The starting design is an 81-residue minibinder with four helices, and its target is an anti-sigma factor antagonist from Nocardia.

Target sequence: MCRASLGRQVRPATATGRGVVPMSSSDDARAAAAPPDRSAEVADLLRFSVFRPRPDIAMMMVYGQIDLWTAPSFREQLARLISARSTLIVIDLSPVTFLSAAGLRVLFDAQMHLEKTCRRMVLITRARCVDRPIEVTGLAPSFHRVPSLDAVLADRGVGYEETA

Starting binder sequence: MSEEELIEKIGELKKKRLESYGFKSPKFQSLLKSKAVILKARKIARARYGKYFKKNPEKEVEVILDILMDIIIQILIDEEP

This is the structural model for those sequences.
Amino acid sequence: MCRASLGRQVRPATATGRGVVPMSSSDDARAAAAPPDRSAEVADLLRFSVFRPRPDIAMMMVYGQIDLWTAPSFREQLARLISARSTLIVIDLSPVTFLSAAGLRVLFDAQMHLEKTCRRMVLITRARCVDRPIEVTGLAPSFHRVPSLDAVLADRGVGYEETA
Amino acid sequence: MSEEELIEKIGELKKKRLESYGFKSPKFQSLLKSKAVILKARKIARARYGKYFKKNPEKEVEVILDILMDIIIQILIDEEP
């Protein structure tokens, strides 16, 4: 269940009693000055599962929040997935709970790179918190979105499999 | 960096990215020109990442643009019924 609210922040170890999160004002320069290279704590906010359903398909499921804080981790992991030289890249965003402009930029950069090398990217999207950012930015025509992996495999025409 | 210099650099980076990214919503592009929203994004960026910008001053404009785009995305999502 996605929420498009900016209050999706993790309550790190609720036992800390970090106190009241000021949900009404998220533009207060909140102390998000944590170092970008604390990868262990970022890993709690954004996680990945990587599969190879077929030799020419590389797939990644993405869990959690893609925001300015976690987007560098997303970019790095997506770059690793793409380096595997598969002709079809499948990104499952259905477990994503928040998708920022920084995340959209990572996806768009990947889309453009893959097009230059005659490879395809398909996004699995199910929730408004992923679809709405794509739509309001005008990026919807740039991405091939499907509701499930079954739709990718049943279509057979996604990527170069149909052209050979 | 002055406000005018920031607006100019945002405009240059935005132009390059629009050509590359395909952010094509006219409402989105119109809000990207708003000085008030740009300065709000700068305020947020400095409050969140000021320490990082001291070490990486060349990154400030990119971060401001990313935050600006998030503000605009939320505005547009909130405006639609």

The binder's fourth helix supplies most of the interface. Its Asp66 forms a salt bridge with target Arg105, its Asp70 hydrogen-bonds to the backbone of target Ala101, and its Ile73, Leu76 and Ile77 cover a largely nonpolar patch around target Pro133 and Val136. Just past that helix, binder Glu80 pairs with target Arg132. From the loop after the first helix, binder Tyr21 and Phe23 reach target Arg105, Phe108, Thr137 and Leu139, while binder Tyr49 in the third helix rests on target Leu68 and Trp69.

All structures here are computed, and the effect of each edit is inferred from those models rather than measured. Each variant is built on and compared with the reference, the best design up to that point.

## Variant 1: position 70

With p.Asp70Leu, the binder is predicted to bind far worse. Asp70 lies against target Ser100 and hydrogen-bonds to the backbone of Ala101, whereas the leucine variant cannot be placed reliably on the target. Leucine is similar in size but cannot accept a hydrogen bond, which suggests that this polar contact anchors the fourth helix. The starting design remains the reference.

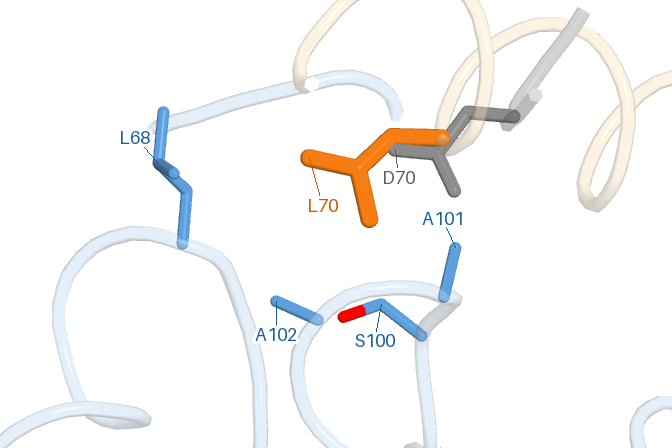
The p.Asp70Leu edit beside target Leu68, Ser100, Ala101 and Ala102, with the old side chain gray, the new one orange and target residues blue. These views use one predicted model apiece and draw its polar contacts as dashes; only those that persist from model to model count as bonds in the text.

## Variant 2: positions 25 and 73

The pair p.Ser25Tyr/p.Ile73Met leaves predicted binding about the same. Loop residue Ser25 only grazes the target, while tyrosine hydrogen-bonds to the backbone of target Glu135 and lies against Val136 and Gly138. Methionine keeps the contacts of Ile73 and extends to target Ser100 and Leu104. The binder shifts, and the added contacts bring no net gain, so neither edit is kept.

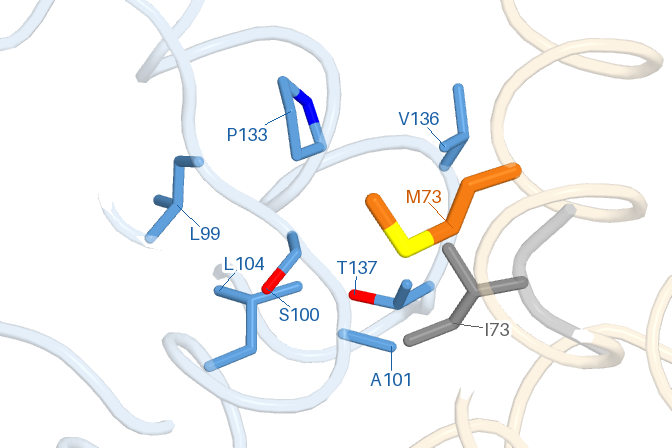
The p.Ile73Met edit among target Ser100, Ala101, Leu104, Pro133, Val136 and Thr137.

## Variant 3: positions 28 and 66

Predicted stability hardly changes with p.Phe28Trp/p.Asp66Met. In the second helix, tryptophan meets target Thr137 as phenylalanine does. Met66 gives up the salt bridge to target Arg105 but keeps Leu68 and adds Ala101 and Ala102, with some movement of the binder. Nonpolar packing may compensate for the lost charge pair. The reference stands.

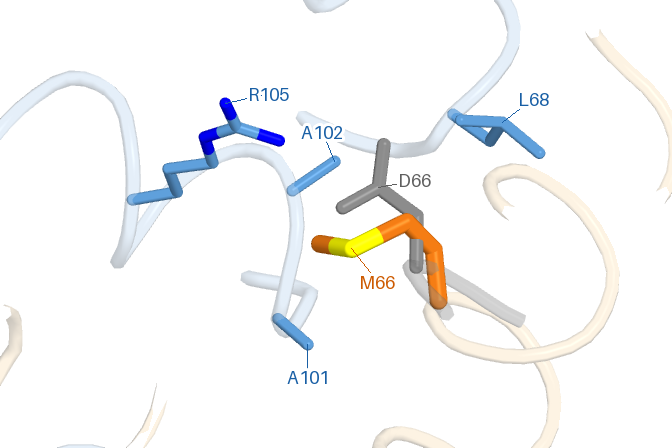
The p.Asp66Met edit near target Leu68, Ala101, Ala102 and Arg105.

## Variant 4: positions 55 and 69

Together, p.Lys55Glu/p.Met69Gln are predicted to stabilize the complex. Lys55 in the third helix has no consistent partner, whereas glutamate touches target Val20. Gln69 retains methionine's contact with target Ala101, and its amide adds a hydrogen bond to Arg105. As the binder resettles, its Phe23 also reaches target Leu104. A polar group plausibly suits the arginine's surroundings, but the edits' contributions cannot be separated. This variant becomes the reference.

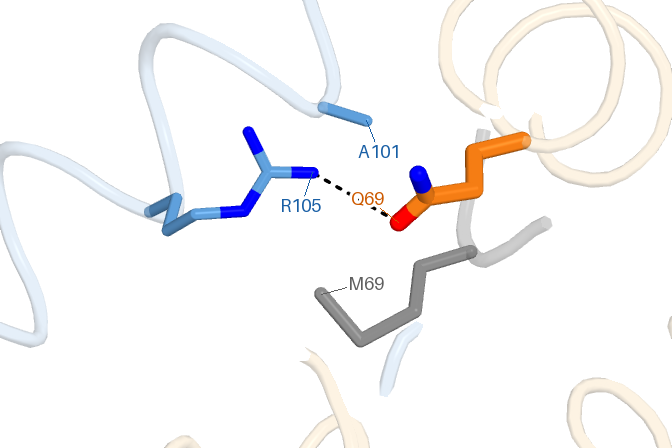
The p.Met69Gln edit beside target Ala101 and Arg105.

## Variant 5: position 80

The variant p.Glu80Val is predicted to bind about as well as the reference. The salt bridge from the binder's tail to target Arg132 gives way to a backbone hydrogen bond with the same residue. The negative charge therefore seems dispensable, though valine offers no advantage and is not kept.

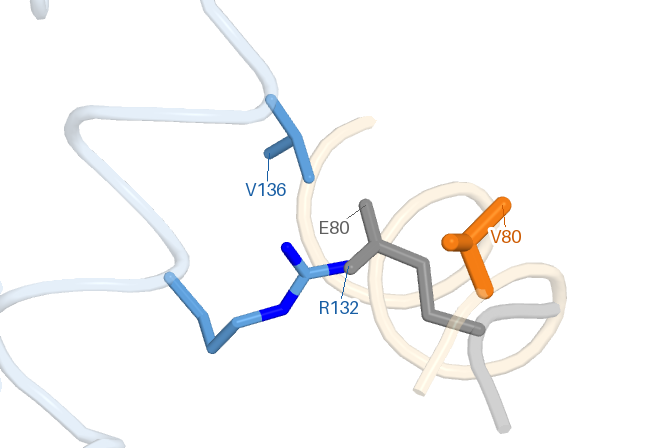
The p.Glu80Val edit near target Arg132 and Val136.

## Variant 6: position 80

The variant p.Glu80Leu is predicted to bind better. In place of the salt bridge, leucine lies against target Arg132 and Val136, and elsewhere binder Tyr52 gains contact with target Trp69. Given the neutral result for valine, the likely benefit is reach: leucine is long enough to extend the nonpolar face of the fourth helix. Leu80 joins the reference.

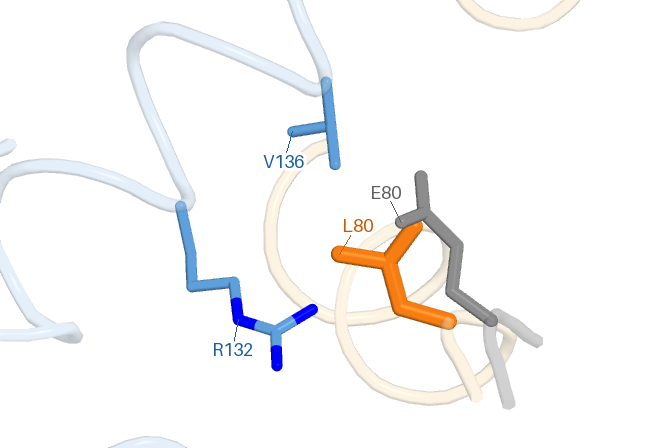
The p.Glu80Leu edit with target Arg132 and Val136.

## Variant 7: positions 22 and 25

Introducing p.Gly22Phe/p.Ser25Asn is predicted to stabilize the complex. Gly22 scarcely meets the target, while phenylalanine sets its ring against target Phe108. Asn25 preserves the packing and backbone hydrogen bond that serine now makes with target Thr137, and adds a hydrogen bond to the backbone of Val136. The binder moves, and its Glu19 replaces Asp66 as the salt-bridge partner of target Arg105. Aromatic packing and the extra hydrogen bond could both help secure the loop. Both edits are carried forward.

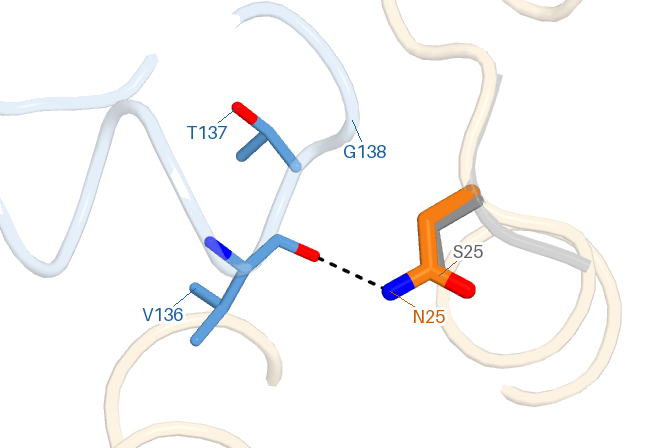
The p.Ser25Asn edit alongside target Val136, Thr137 and Gly138.

## Variant 8: positions 27 and 49

With p.Lys27Thr/p.Tyr49Phe, the complex is predicted to be destabilized. Neither side chain at binder position 27 engages the target consistently. Tyr49 touches target Ala32 and Trp69 and hydrogen-bonds to the latter; phenylalanine meets Pro35, Leu68 and Trp69 without that bond. The binder shifts, and its Ile73 leaves target Val136. The missing hydroxyl is a plausible cause, although it is not tested alone. Both edits are dropped.

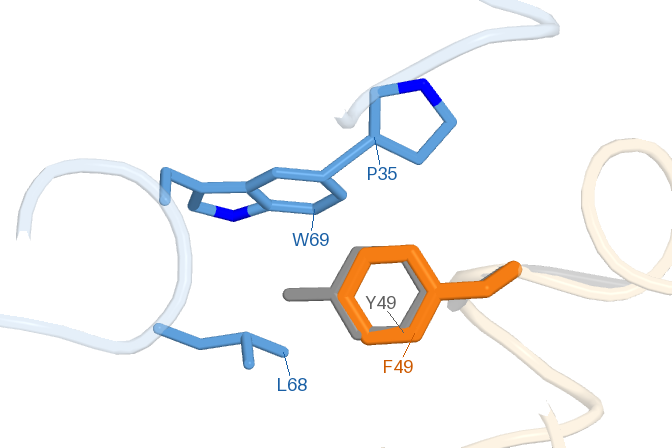
The p.Tyr49Phe edit near target Pro35, Leu68 and Trp69, with the old binder superimposed on the new pose.

## Variant 9: positions 22 and 69

The combination p.Phe22Gly/p.Gln69Lys is predicted to bind far worse. Glycine removes the ring that covers target Phe108, and the binder changes position. Lys69 still touches target Ala101, as glutamine does, but brings a positive charge into the neighborhood of Arg105. Lost packing, a looser loop and charge repulsion may all contribute. The reference keeps Phe22 and Gln69.

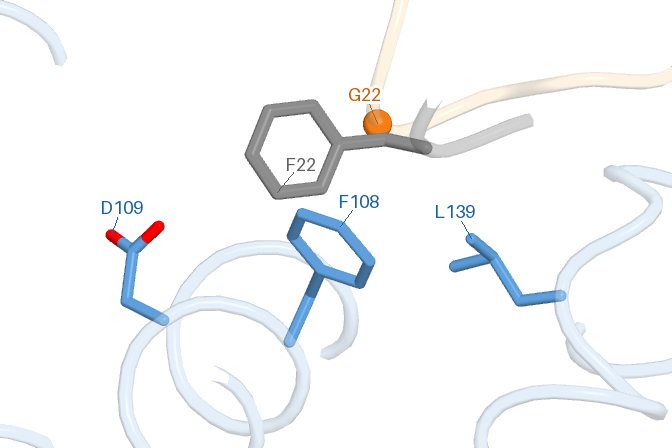
The p.Phe22Gly edit near target Phe108, Asp109 and Leu139.

## Variant 10: position 19

The edit p.Glu19Arg is predicted to destabilize the complex. Glu19 pairs with target Arg105, whereas arginine finds no steady partner. In the shifted complex, binder Val63 gains target Leu68 and binder Ile73 loses target Val136. Reversing the charge probably turns an attraction into a repulsion. Glu19 stays.

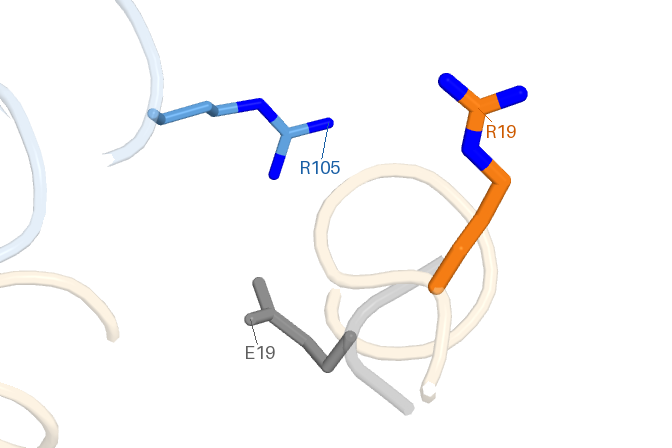
The p.Glu19Arg edit near target Arg105.

## Variant 11: position 24

For p.Lys24His, the prediction is worse binding. Both residues make a backbone-to-backbone hydrogen bond with target Thr137, and histidine adds a bond to the backbone of Gly138. However, the binder shifts and its Ile73 again parts from target Val136, so the local gain may cost packing elsewhere. Lys24 is retained.

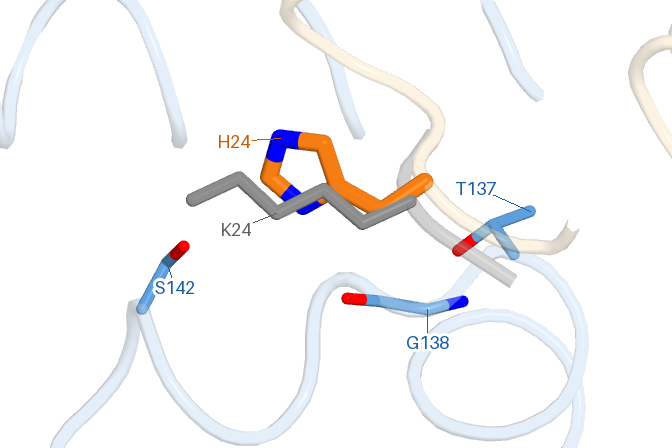
The p.Lys24His edit beside target Thr137, Gly138 and Ser142.

## Variant 12: position 81

Predicted binding is essentially unchanged by p.Pro81Gln. The binder's terminal proline only brushes target Arg132, and glutamine makes no lasting contact. Despite some movement of the binder, this position appears to matter little. The edit is set aside.

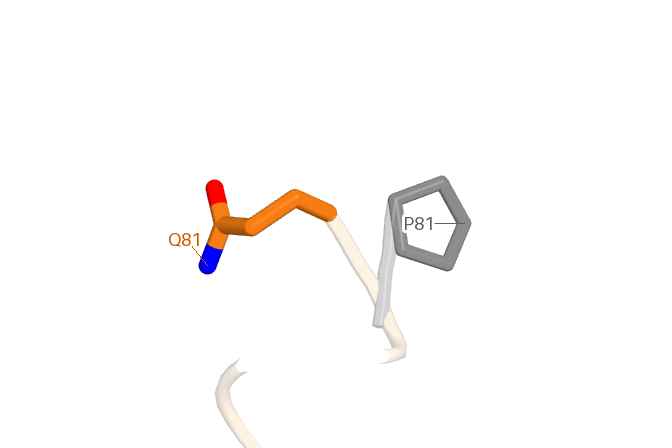
The p.Pro81Gln edit, with the old binder superimposed on the new pose and no target residue close enough to draw.

## Variant 13: position 48

The binder carrying p.Arg48Met is predicted to bind worse. Arg48 in the third helix makes only marginal contact with target Asp27, while methionine touches target Gly7. The binder moves, and its Ile73 loses target Val136. A weak attraction to Asp27 could favor arginine, but so faint a contact explains little. Arg48 remains.

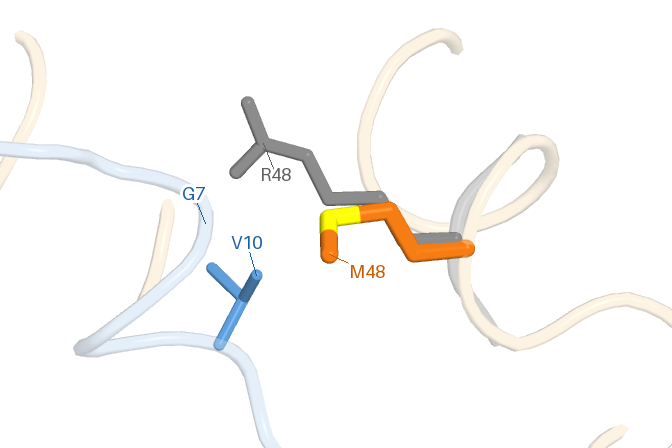
The p.Arg48Met edit near target Gly7 and Val10, with the old binder superimposed on the new pose.

## Variant 14: position 74

A less stable complex is predicted for p.Gln74Tyr. Gln74 in the fourth helix has no regular partner, whereas tyrosine lies against target Leu6 and Phe98, and the binder shifts. These new contacts do not account for the decline, and the edit is discarded.

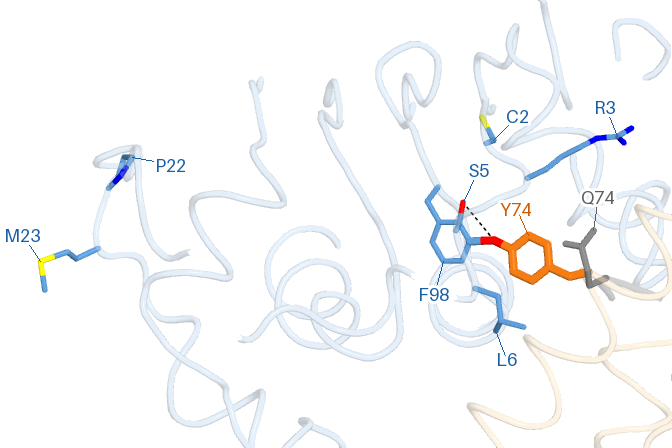
The p.Gln74Tyr edit among target residues including Leu6, Pro22, Met23 and Phe98.

## Variant 15: positions 48 and 66

The pair p.Arg48Ile/p.Asp66Glu is predicted to destabilize the complex. Ile48 loses arginine's faint contact with target Asp27. The longer Glu66 stays on target Leu68 and restores a salt bridge to Arg105, yet the binder shifts and its Ile73 separates from target Val136. The resemblance to p.Arg48Met points toward the loss of arginine, without excluding an effect of Glu66. Neither edit is adopted.

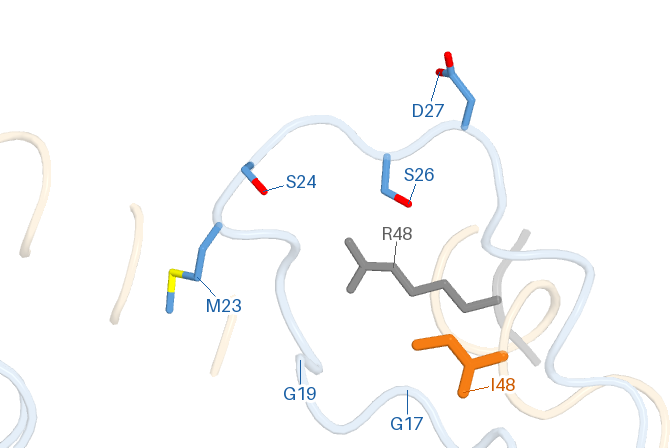
The p.Arg48Ile edit near target Met23, Ser24, Ser26 and Asp27.

## The final design

The best design is variant 7, which carries p.Gly22Phe/p.Ser25Asn/p.Lys55Glu/p.Met69Gln/p.Glu80Leu. It is predicted to bind far better than the starting design, and its interface is modelled with confidence.

Final binder sequence: MSEEELIEKIGELKKKRLESYFFKNPKFQSLLKSKAVILKARKIARARYGKYFKENPEKEVEVILDILQDIIIQILIDELP

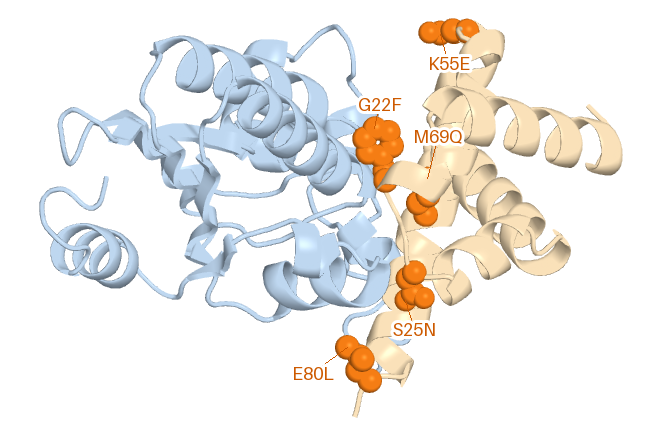
The final complex, with the target pale blue, the binder pale orange and side chains that differ from the start as orange spheres.

## What this target wants from a binder

The predictions favor a helix that combines a polar anchor with a nonpolar face. Binder Asp70 accepts a hydrogen bond from the backbone of target Ala101, while binder Ile73, Leu76, Ile77 and Leu80 cover the patch formed by target Arg132, Pro133, Val136 and Thr137. At position 80, leucine does better than either glutamate or the shorter valine.

In the binder's loop, the favored arrangement has aromatic rings at positions 21 to 23, covering target Phe108 and its neighbors, with Lys24 and Asn25 bonding to the target backbone at Val136 and Thr137. Around target Arg105, acidic Glu19 and neutral, polar Gln69 suit the binder. Its Tyr49 and Tyr52 cover target Trp69, with Tyr49 also supplying a hydrogen bond. Support for Phe22, Asn25, Tyr49 and Gln69 comes only from paired edits.

The models argue against leucine in place of binder Asp70, added positive charge near target Arg105, and nonpolar replacements for binder Arg48. New contacts alone are a poor guide: several variants gain one yet are predicted to bind worse, often as binder Ile73 slips off target Val136.